# Fitting a minibinder to a RelE/StbE toxin

The surface this binder covers runs across two helices and a neighbouring strand of a bacterial addiction module toxin of the RelE/StbE family, mixing hydrophobic side chains with many charged ones. The 70-residue minibinder meets it with two helices and their connecting loop. All structures here are modelled, so every effect on binding is a prediction, not a measurement.

Target sequence: MDTQNTLTLMWGDDAAADFKKILDFLEENSPAAMERLIAAVENKTEELRSFPKMHRIGRMDGTREMLVKPSYVIVYTETDEVIRINRMLHTSQQWP

Starting binder: KLSAKAREKITDAFKQEVRGILKQFDKESKGDIPQEKFKKFMDQLRGAASDFEDDLEDAEFAEAFAEEEQ

In silico complex, binder last:
């Protein structure tokens, strides 16, 4: 057994901006929800490094979508070596 | 329960701390960001949120305790 199951994970600019916008909203409205979301994102993205293909094929070509809590979706791509987080969106948002 | 003025003061301090962390994150986040750097900022934000909740609990306890001493 020679295959590493833990991949390099990178956050793209759009995803980092998405996350900051969500945190800014939660900081204003529900700091406890902010803490819980951050913890959930940490847990789910670390899980993703070991199981990059576990989540559904995404709406955009070449992507997959991972739910975080019932309200957020992370849109990502994966290769054999790298996971890139492309977007983080609330499930009520229109996208792409 | 905690007075509106006391809650506002604690909330304002929390907001200022969070905005400082996010400002630093913005400065350090040019291009793609490795998970390890992103996690560092997430840990700072979790700490701020935890401190905020502790500050609210401490203030609520202090007000409740003072009311019992009347």

Each design mutates the running best, initially the starting binder, and is compared with it.

## Design 1

Binder Gln35 hydrogen-bonds to target Trp11, Thr45 and Glu46, while binder Arg46 packs on Ile38 and Ala39 and forms a salt bridge with Glu42. What do p.Gln35Leu and p.Arg46Asp do?

Result: The design is predicted to bind worse. The pose shifts, those side-chain bonds vanish, and Asp46 sits near target Glu35. Repulsion between the two acids may contribute.

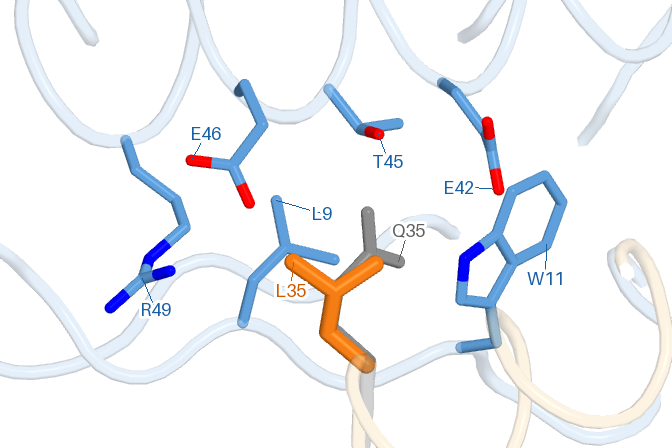
Mutation p.Gln35Leu near target Trp11, Thr45 and Glu46, with the old side chain gray, the new orange and the target blue. These views use one predicted model apiece and draw its polar contacts as dashes; the text follows the consensus of the predictions, so the two can differ.

## Design 2

Binder Phe38 packs on target Trp11, Ala16 and Phe19; Glu53 only grazes target Ala32. How do p.Phe38Met and p.Glu53Lys fare?

Result: Predicted binding is better, and both mutations carry forward. Met38 keeps Trp11 and Phe19, while Lys53 finds no steady partner. Flexible methionine may fit more comfortably, or lysine may suit this acidic surface.

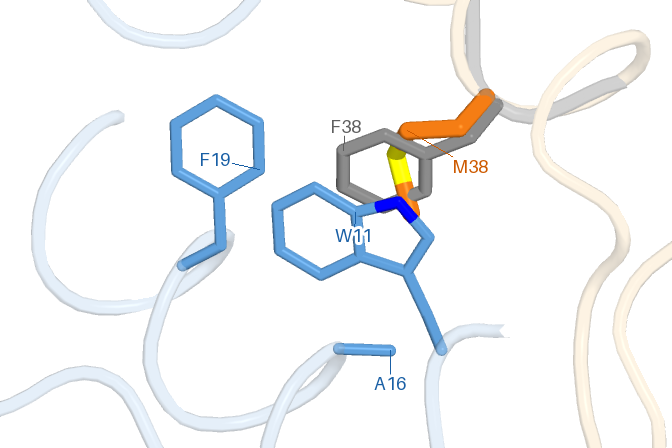
Mutation p.Phe38Met beside target Trp11, Ala16 and Phe19.

## Design 3

Loop residue Gly31 brushes target Trp11 and Asp13, and binder Arg46 contacts Ile38 and Glu42. What follows from p.Gly31Asn with p.Arg46His?

Result: Predicted binding is about the same, so the running best stays. Asn31 skims Asp13 and His46 packs on target Glu35. The lost salt bridge appears dispensable here.

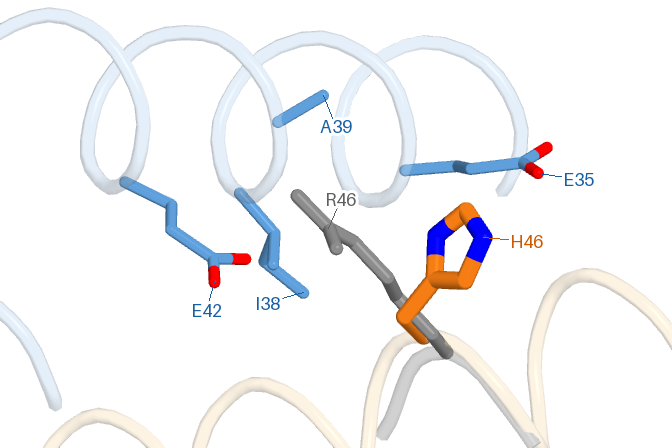
Mutation p.Arg46His near target Glu35, Ile38 and Glu42.

## Design 4

Binder Phe14 lies against target Glu27, Pro31 and Met34, and Phe52 also touches Pro31. What about p.Phe14Leu with p.Phe52Tyr?

Result: The pair is predicted to bind about as well and is not kept. The smaller Leu14 retains only Pro31, which Tyr52 also covers. Preserving that nonpolar contact may suffice here.

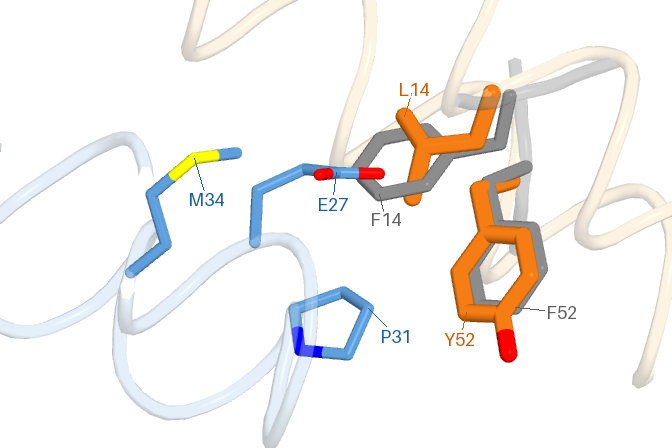
Mutations p.Phe14Leu and p.Phe52Tyr around target Glu27, Pro31 and Met34.

## Design 5

Binder Met42 rests on target Phe19, Ile38 and Glu42, the last two shared with Arg46. Do p.Met42Leu and p.Arg46Met matter?

Result: Predicted binding hardly changes, and neither is retained. Leu42 keeps the same partners, and Met46 lies along target Glu35 and Ile38. Hydrophobic packing may compensate for the missing salt bridge.

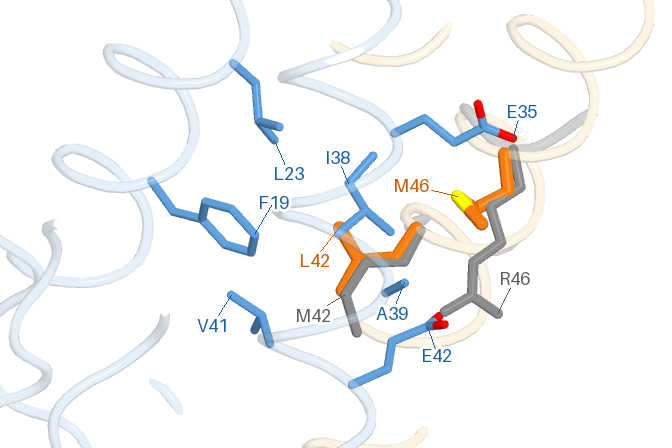
Mutations p.Met42Leu and p.Arg46Met near target Phe19, Glu35, Ile38 and Glu42.

## Design 6

Leu22, in the binder's first helix, leans on target Lys20. What does p.Leu22Trp do?

Result: This design is predicted to bind better and becomes the running best. Trp22 reaches both Lys20 and Leu23, although binder Arg19 loses its salt bridge to target Glu28. The broad indole ring probably buries more nonpolar surface, including the hydrocarbon stem of Lys20.

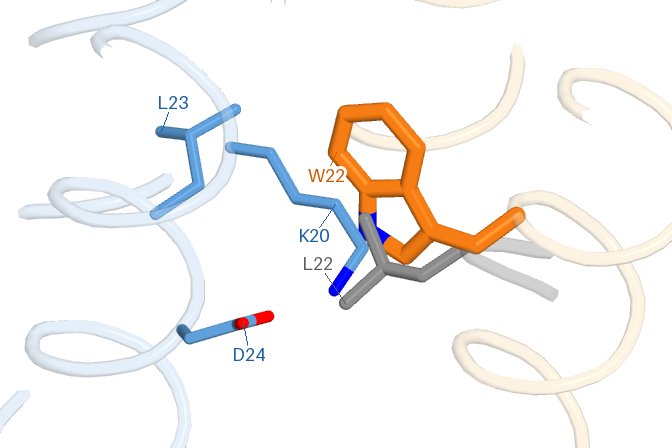
Mutation p.Leu22Trp beside target Lys20, Leu23 and Asp24.

## Design 7

Loop residue Pro34 sits on target Met10, and binder Met38 on Trp11. How does p.Pro34Tyr with p.Met38Val compare?

Result: It is predicted to bind worse. Tyr34 adds target Thr8 and Val38 keeps Trp11, but the second helix loses contacts with Met34 and Glu35. Removing proline may loosen the loop, and β-branched valine tends to suit helices poorly.

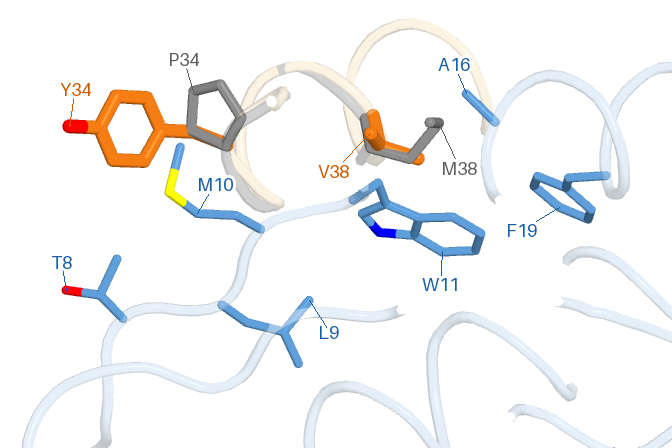
Mutations p.Pro34Tyr and p.Met38Val near target Thr8, Met10 and Trp11.

## Design 8

Binder Ile33 hydrogen-bonds backbone to backbone with target Trp11; Arg46 contacts Glu35, Ile38 and Glu42. What happens with p.Ile33Ala and p.Arg46Lys?

Result: Predicted binding is worse. Yet the backbone bond and Glu42 salt bridge survive, and Lys46 merely trades target Glu35 for Ala39. The contacts offer no clear explanation.

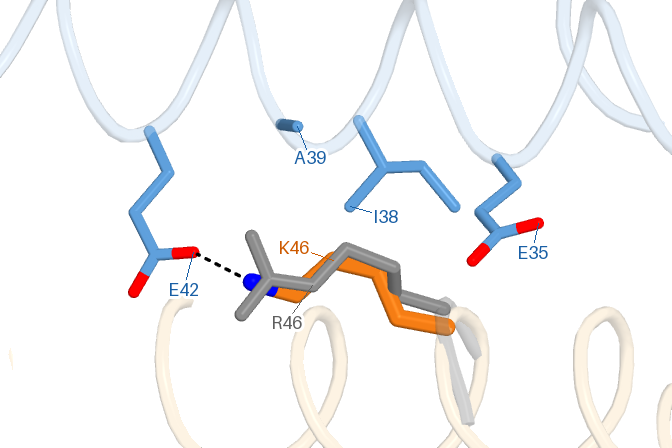
Mutation p.Arg46Lys near target Glu35, Ile38, Ala39 and Glu42.

## Design 9

Binder Asp43 lies near the like-charged target Glu42, the salt-bridge partner of Arg46. What comes of p.Asp43Asn with p.Arg46Ser?

Result: The design is predicted to bind far worse, in a different pose. Asn43 has no steady contact and Ser46 just grazes target Lys20. Serine may be too short to cover Ile38, though either mutation could be responsible.

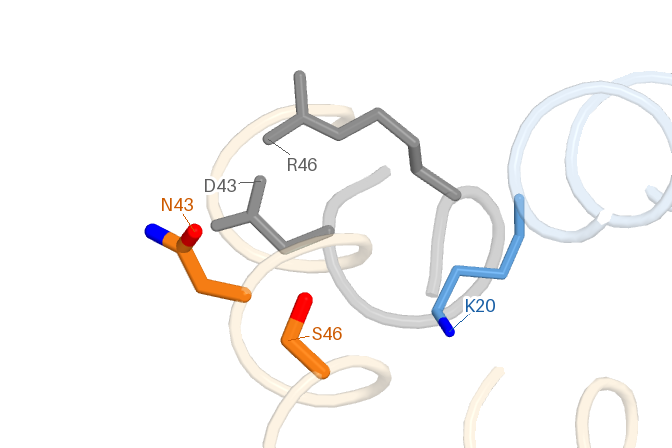
Mutations p.Asp43Asn and p.Arg46Ser with target Lys20, the old binder laid onto the new pose.

## Design 10

Binder Val18 packs against target Glu27, and Pro34 against Met10. How do p.Val18Lys and p.Pro34Phe perform?

Result: Predicted binding is far worse. Lys18 gains a salt bridge to Glu27 and Phe34 adds Thr8, but binder Phe14 leaves Pro31 and Lys15 loses Glu28. Lysine may disturb its neighbours' packing, or the loop may miss its proline.

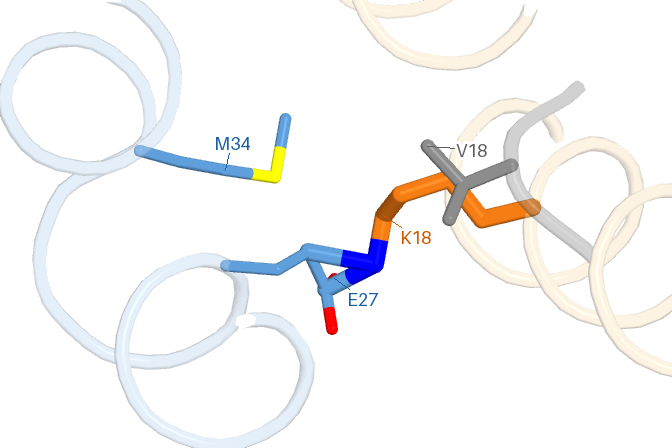
Mutation p.Val18Lys near target Glu27 and Met34.

## Design 11

Binder Glu36 forms a salt bridge with target Arg49, and Phe52 covers Pro31. What is the effect of p.Glu36Asp with p.Phe52Leu?

Result: The pair is predicted to bind worse. Shorter Asp36 loses Arg49, while Leu52 still touches Pro31. Either the broken salt bridge or the missing ring, which can stack against proline, could account for this.

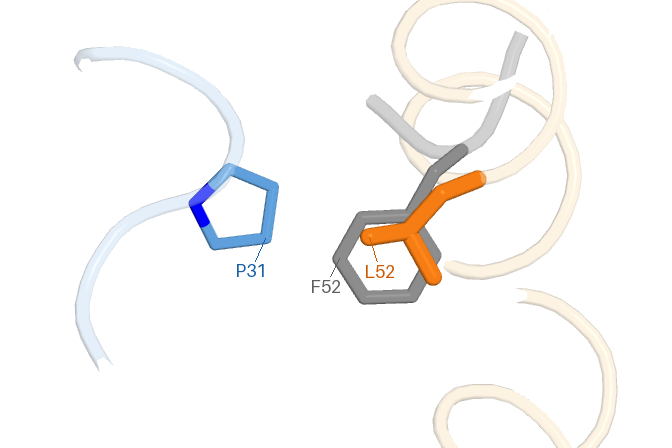
Mutation p.Phe52Leu beside target Pro31.

## Design 12

Binder Gln35 hydrogen-bonds to target Leu9, Trp11, Thr45 and Glu46, while Arg46 pairs with Glu42. What if p.Gln35Tyr accompanies p.Arg46Lys?

Result: Predicted binding stays level, leaving the running best in place. Tyr35 keeps the backbone bond to Leu9 and packs on Thr45, Glu46 and Arg49; Lys46 holds the salt bridge. Ring packing seemingly substitutes for glutamine's side-chain hydrogen bonds.

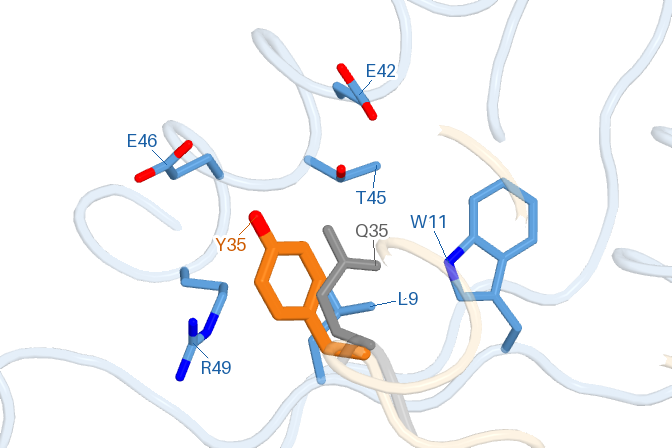
Mutation p.Gln35Tyr among target Leu9, Thr45, Glu46 and Arg49.

## Design 13

Binder Phe14 now contacts target Glu27 and Pro31. What does p.Phe14Ile do alone?

Result: It is predicted to bind far worse. The pose changes, placing Ile14 against target Ala17, Lys20 and Lys21. Since leucine was tolerated in design 4, isoleucine's branching near the backbone may matter, although that design also carried Tyr52.

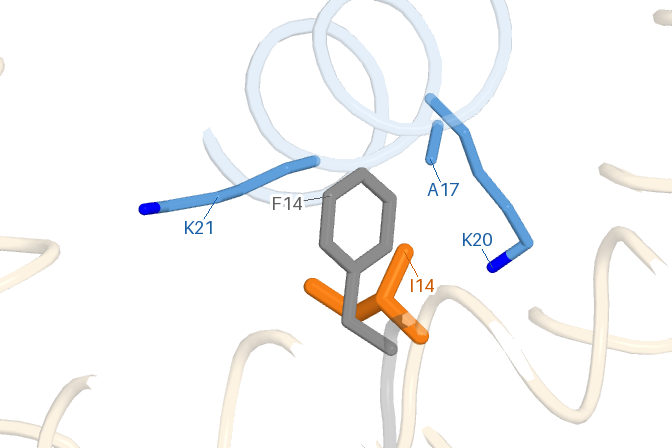
Mutation p.Phe14Ile with target Ala17, Lys20 and Lys21, the old binder laid onto the new pose.

## Design 14

Binder Lys15 forms a salt bridge with target Glu28, and Ala49 scarcely reaches Pro31 and Glu35. How do p.Lys15His and p.Ala49Ile fare?

Result: The design is predicted to bind better, and both join the running best. His15 packs on and hydrogen-bonds to target Glu27, Ile49 packs on Met34 and Glu35, and binder Lys53 gains a salt bridge to Glu35. Isoleucine plausibly fills space that alanine leaves empty, but the credit cannot be divided.

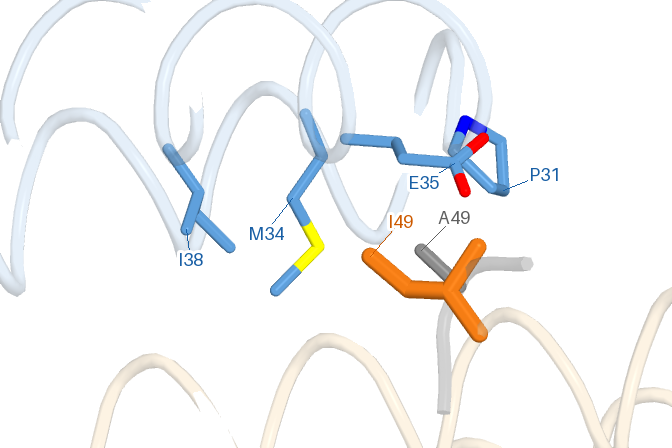
Mutation p.Ala49Ile near target Pro31, Met34, Glu35 and Ile38.

## Design 15

Binder Phe14 touches target Glu27 and Pro31, and Ile33 bonds to the backbone of Trp11. What about p.Phe14Leu with p.Ile33Ala?

Result: Predicted binding is far worse, and the binder cannot be placed reliably, so new contacts are unknown. Trimming hydrophobic side chains in two regions may remove too much support at once.

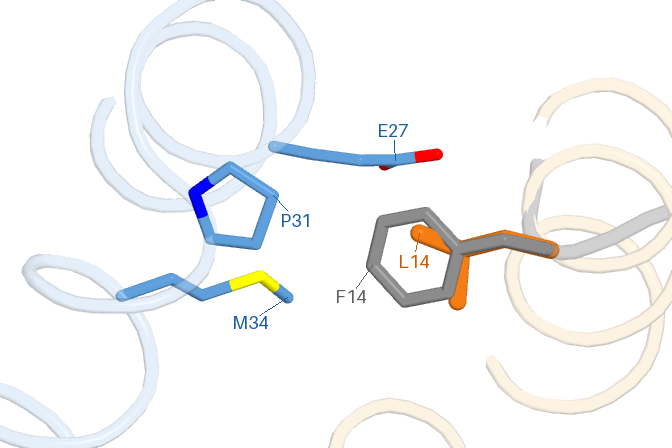
Mutation p.Phe14Leu near target Glu27, Pro31 and Met34, the variant laid onto the earlier design's pose.

## Design 16

Lys9, in the binder's first helix, makes no lasting target contact. Does p.Lys9Arg matter?

Result: Predicted binding is essentially unchanged, and the mutation is not kept. Arg9 also stays clear of the target and preserves the charge, which probably explains the indifference.

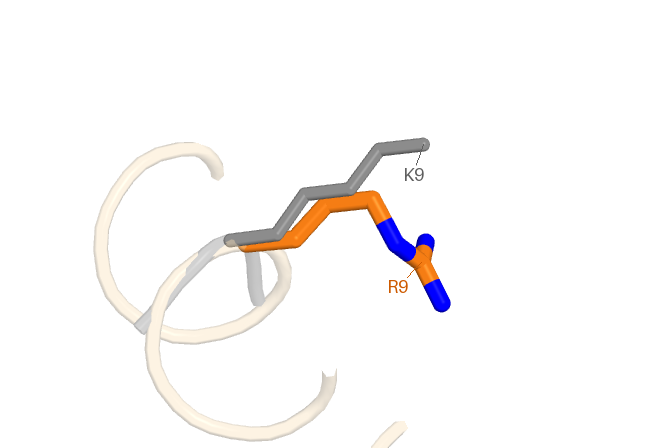
Mutation p.Lys9Arg, with no target residue close enough to draw.

## Design 17

Binder Gln35 hydrogen-bonds to target Leu9, Trp11, Thr45 and Glu46, and Glu36 pairs with Arg49. What do p.Gln35Leu and p.Glu36Asp do together?

Result: The design is predicted to bind about equally well, and the running best stands. Leu35 keeps the Leu9 backbone bond and packs on Leu9 and Arg49; Asp36 loses the salt bridge. This tolerance points toward Asp46 and Leu52 as the liabilities in designs 1 and 11, though the backgrounds differ.

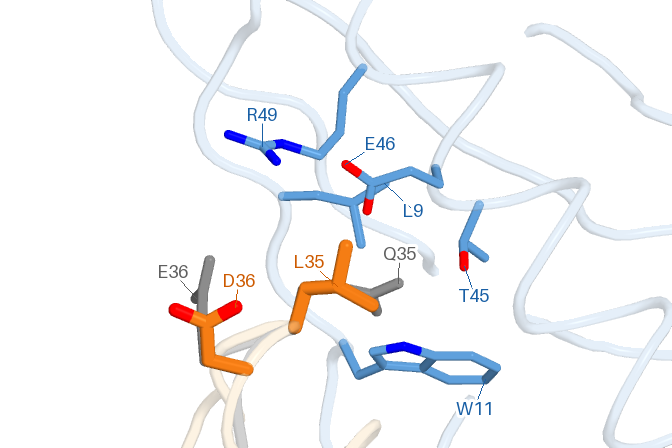
Mutations p.Gln35Leu and p.Glu36Asp near target Leu9, Glu46 and Arg49.

## Design 18

Binder Ile33 meets target Trp11 through its backbone. What does p.Ile33Ala do alone?

Result: Predicted binding is about the same, and the mutation is left out. Ala33 keeps the hydrogen bond, which needs no particular side chain, and binder Phe25 gains contact with target Ala16. The loss in design 15 therefore seems to require Leu14, alone or in combination.

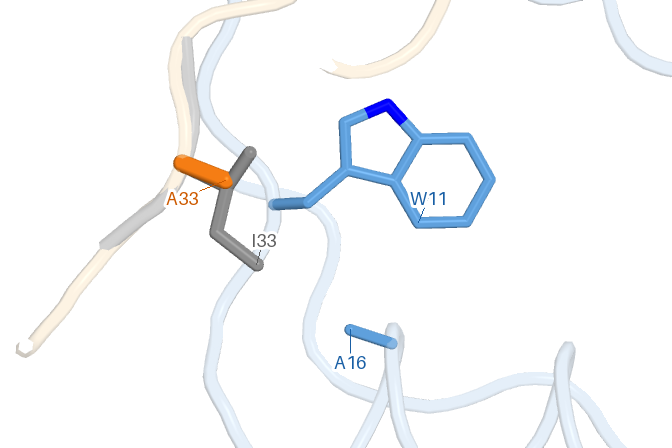
Mutation p.Ile33Ala near target Trp11 and Ala16.

## What the target wants

Design 14 is the overall best, carrying p.Lys15His, p.Leu22Trp, p.Phe38Met, p.Ala49Ile and p.Glu53Lys. It is predicted to bind far better than the starting binder, with a confidently modelled interface.

Final binder: KLSAKAREKITDAFHQEVRGIWKQFDKESKGDIPQEKMKKFMDQLRGAISDFKDDLEDAEFAEAFAEEEQ

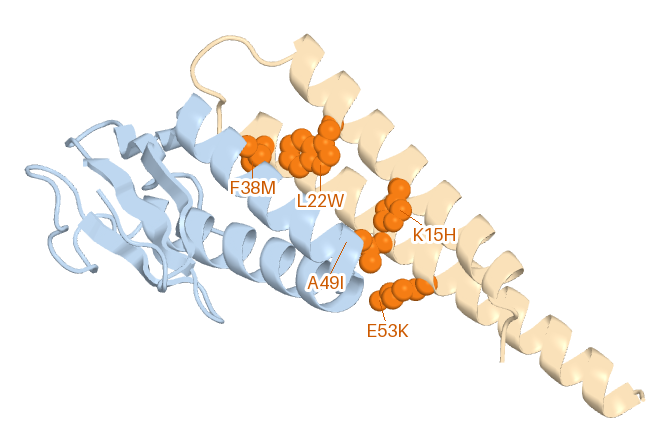
The final complex, with the target pale blue, the binder pale orange and side chains that differ from the start as orange spheres.

The predictions favor broad hydrophobic coverage of the target helices. Binder Trp22, over target Lys20 and Leu23, is the only gain traced to a single mutation. Aromatic rings at binder positions 14 and 52 suit target Pro31. Met38 covers Trp11 and Phe19, methionine or leucine at 42 covers Phe19 and Ile38, and Ile49 reaches Met34.

Along the target strand, binder positions 33 and 35 supply backbone hydrogen bonds and can tolerate other side chains, with Pro34 between them on Met10. His15 and Lys53 complement target Glu27 and Glu35. Position 46 accepts arginine, histidine or methionine, and lysine in one pairing, so reach appears more important than its salt bridge.

The predictions argue most directly against isoleucine at 14, and leucine there is risky. With less certainty, because the mutations came in pairs, they disfavor aspartate or serine at 46, lysine at 18, valine at 38, leucine at 52 and aromatic replacements for Pro34.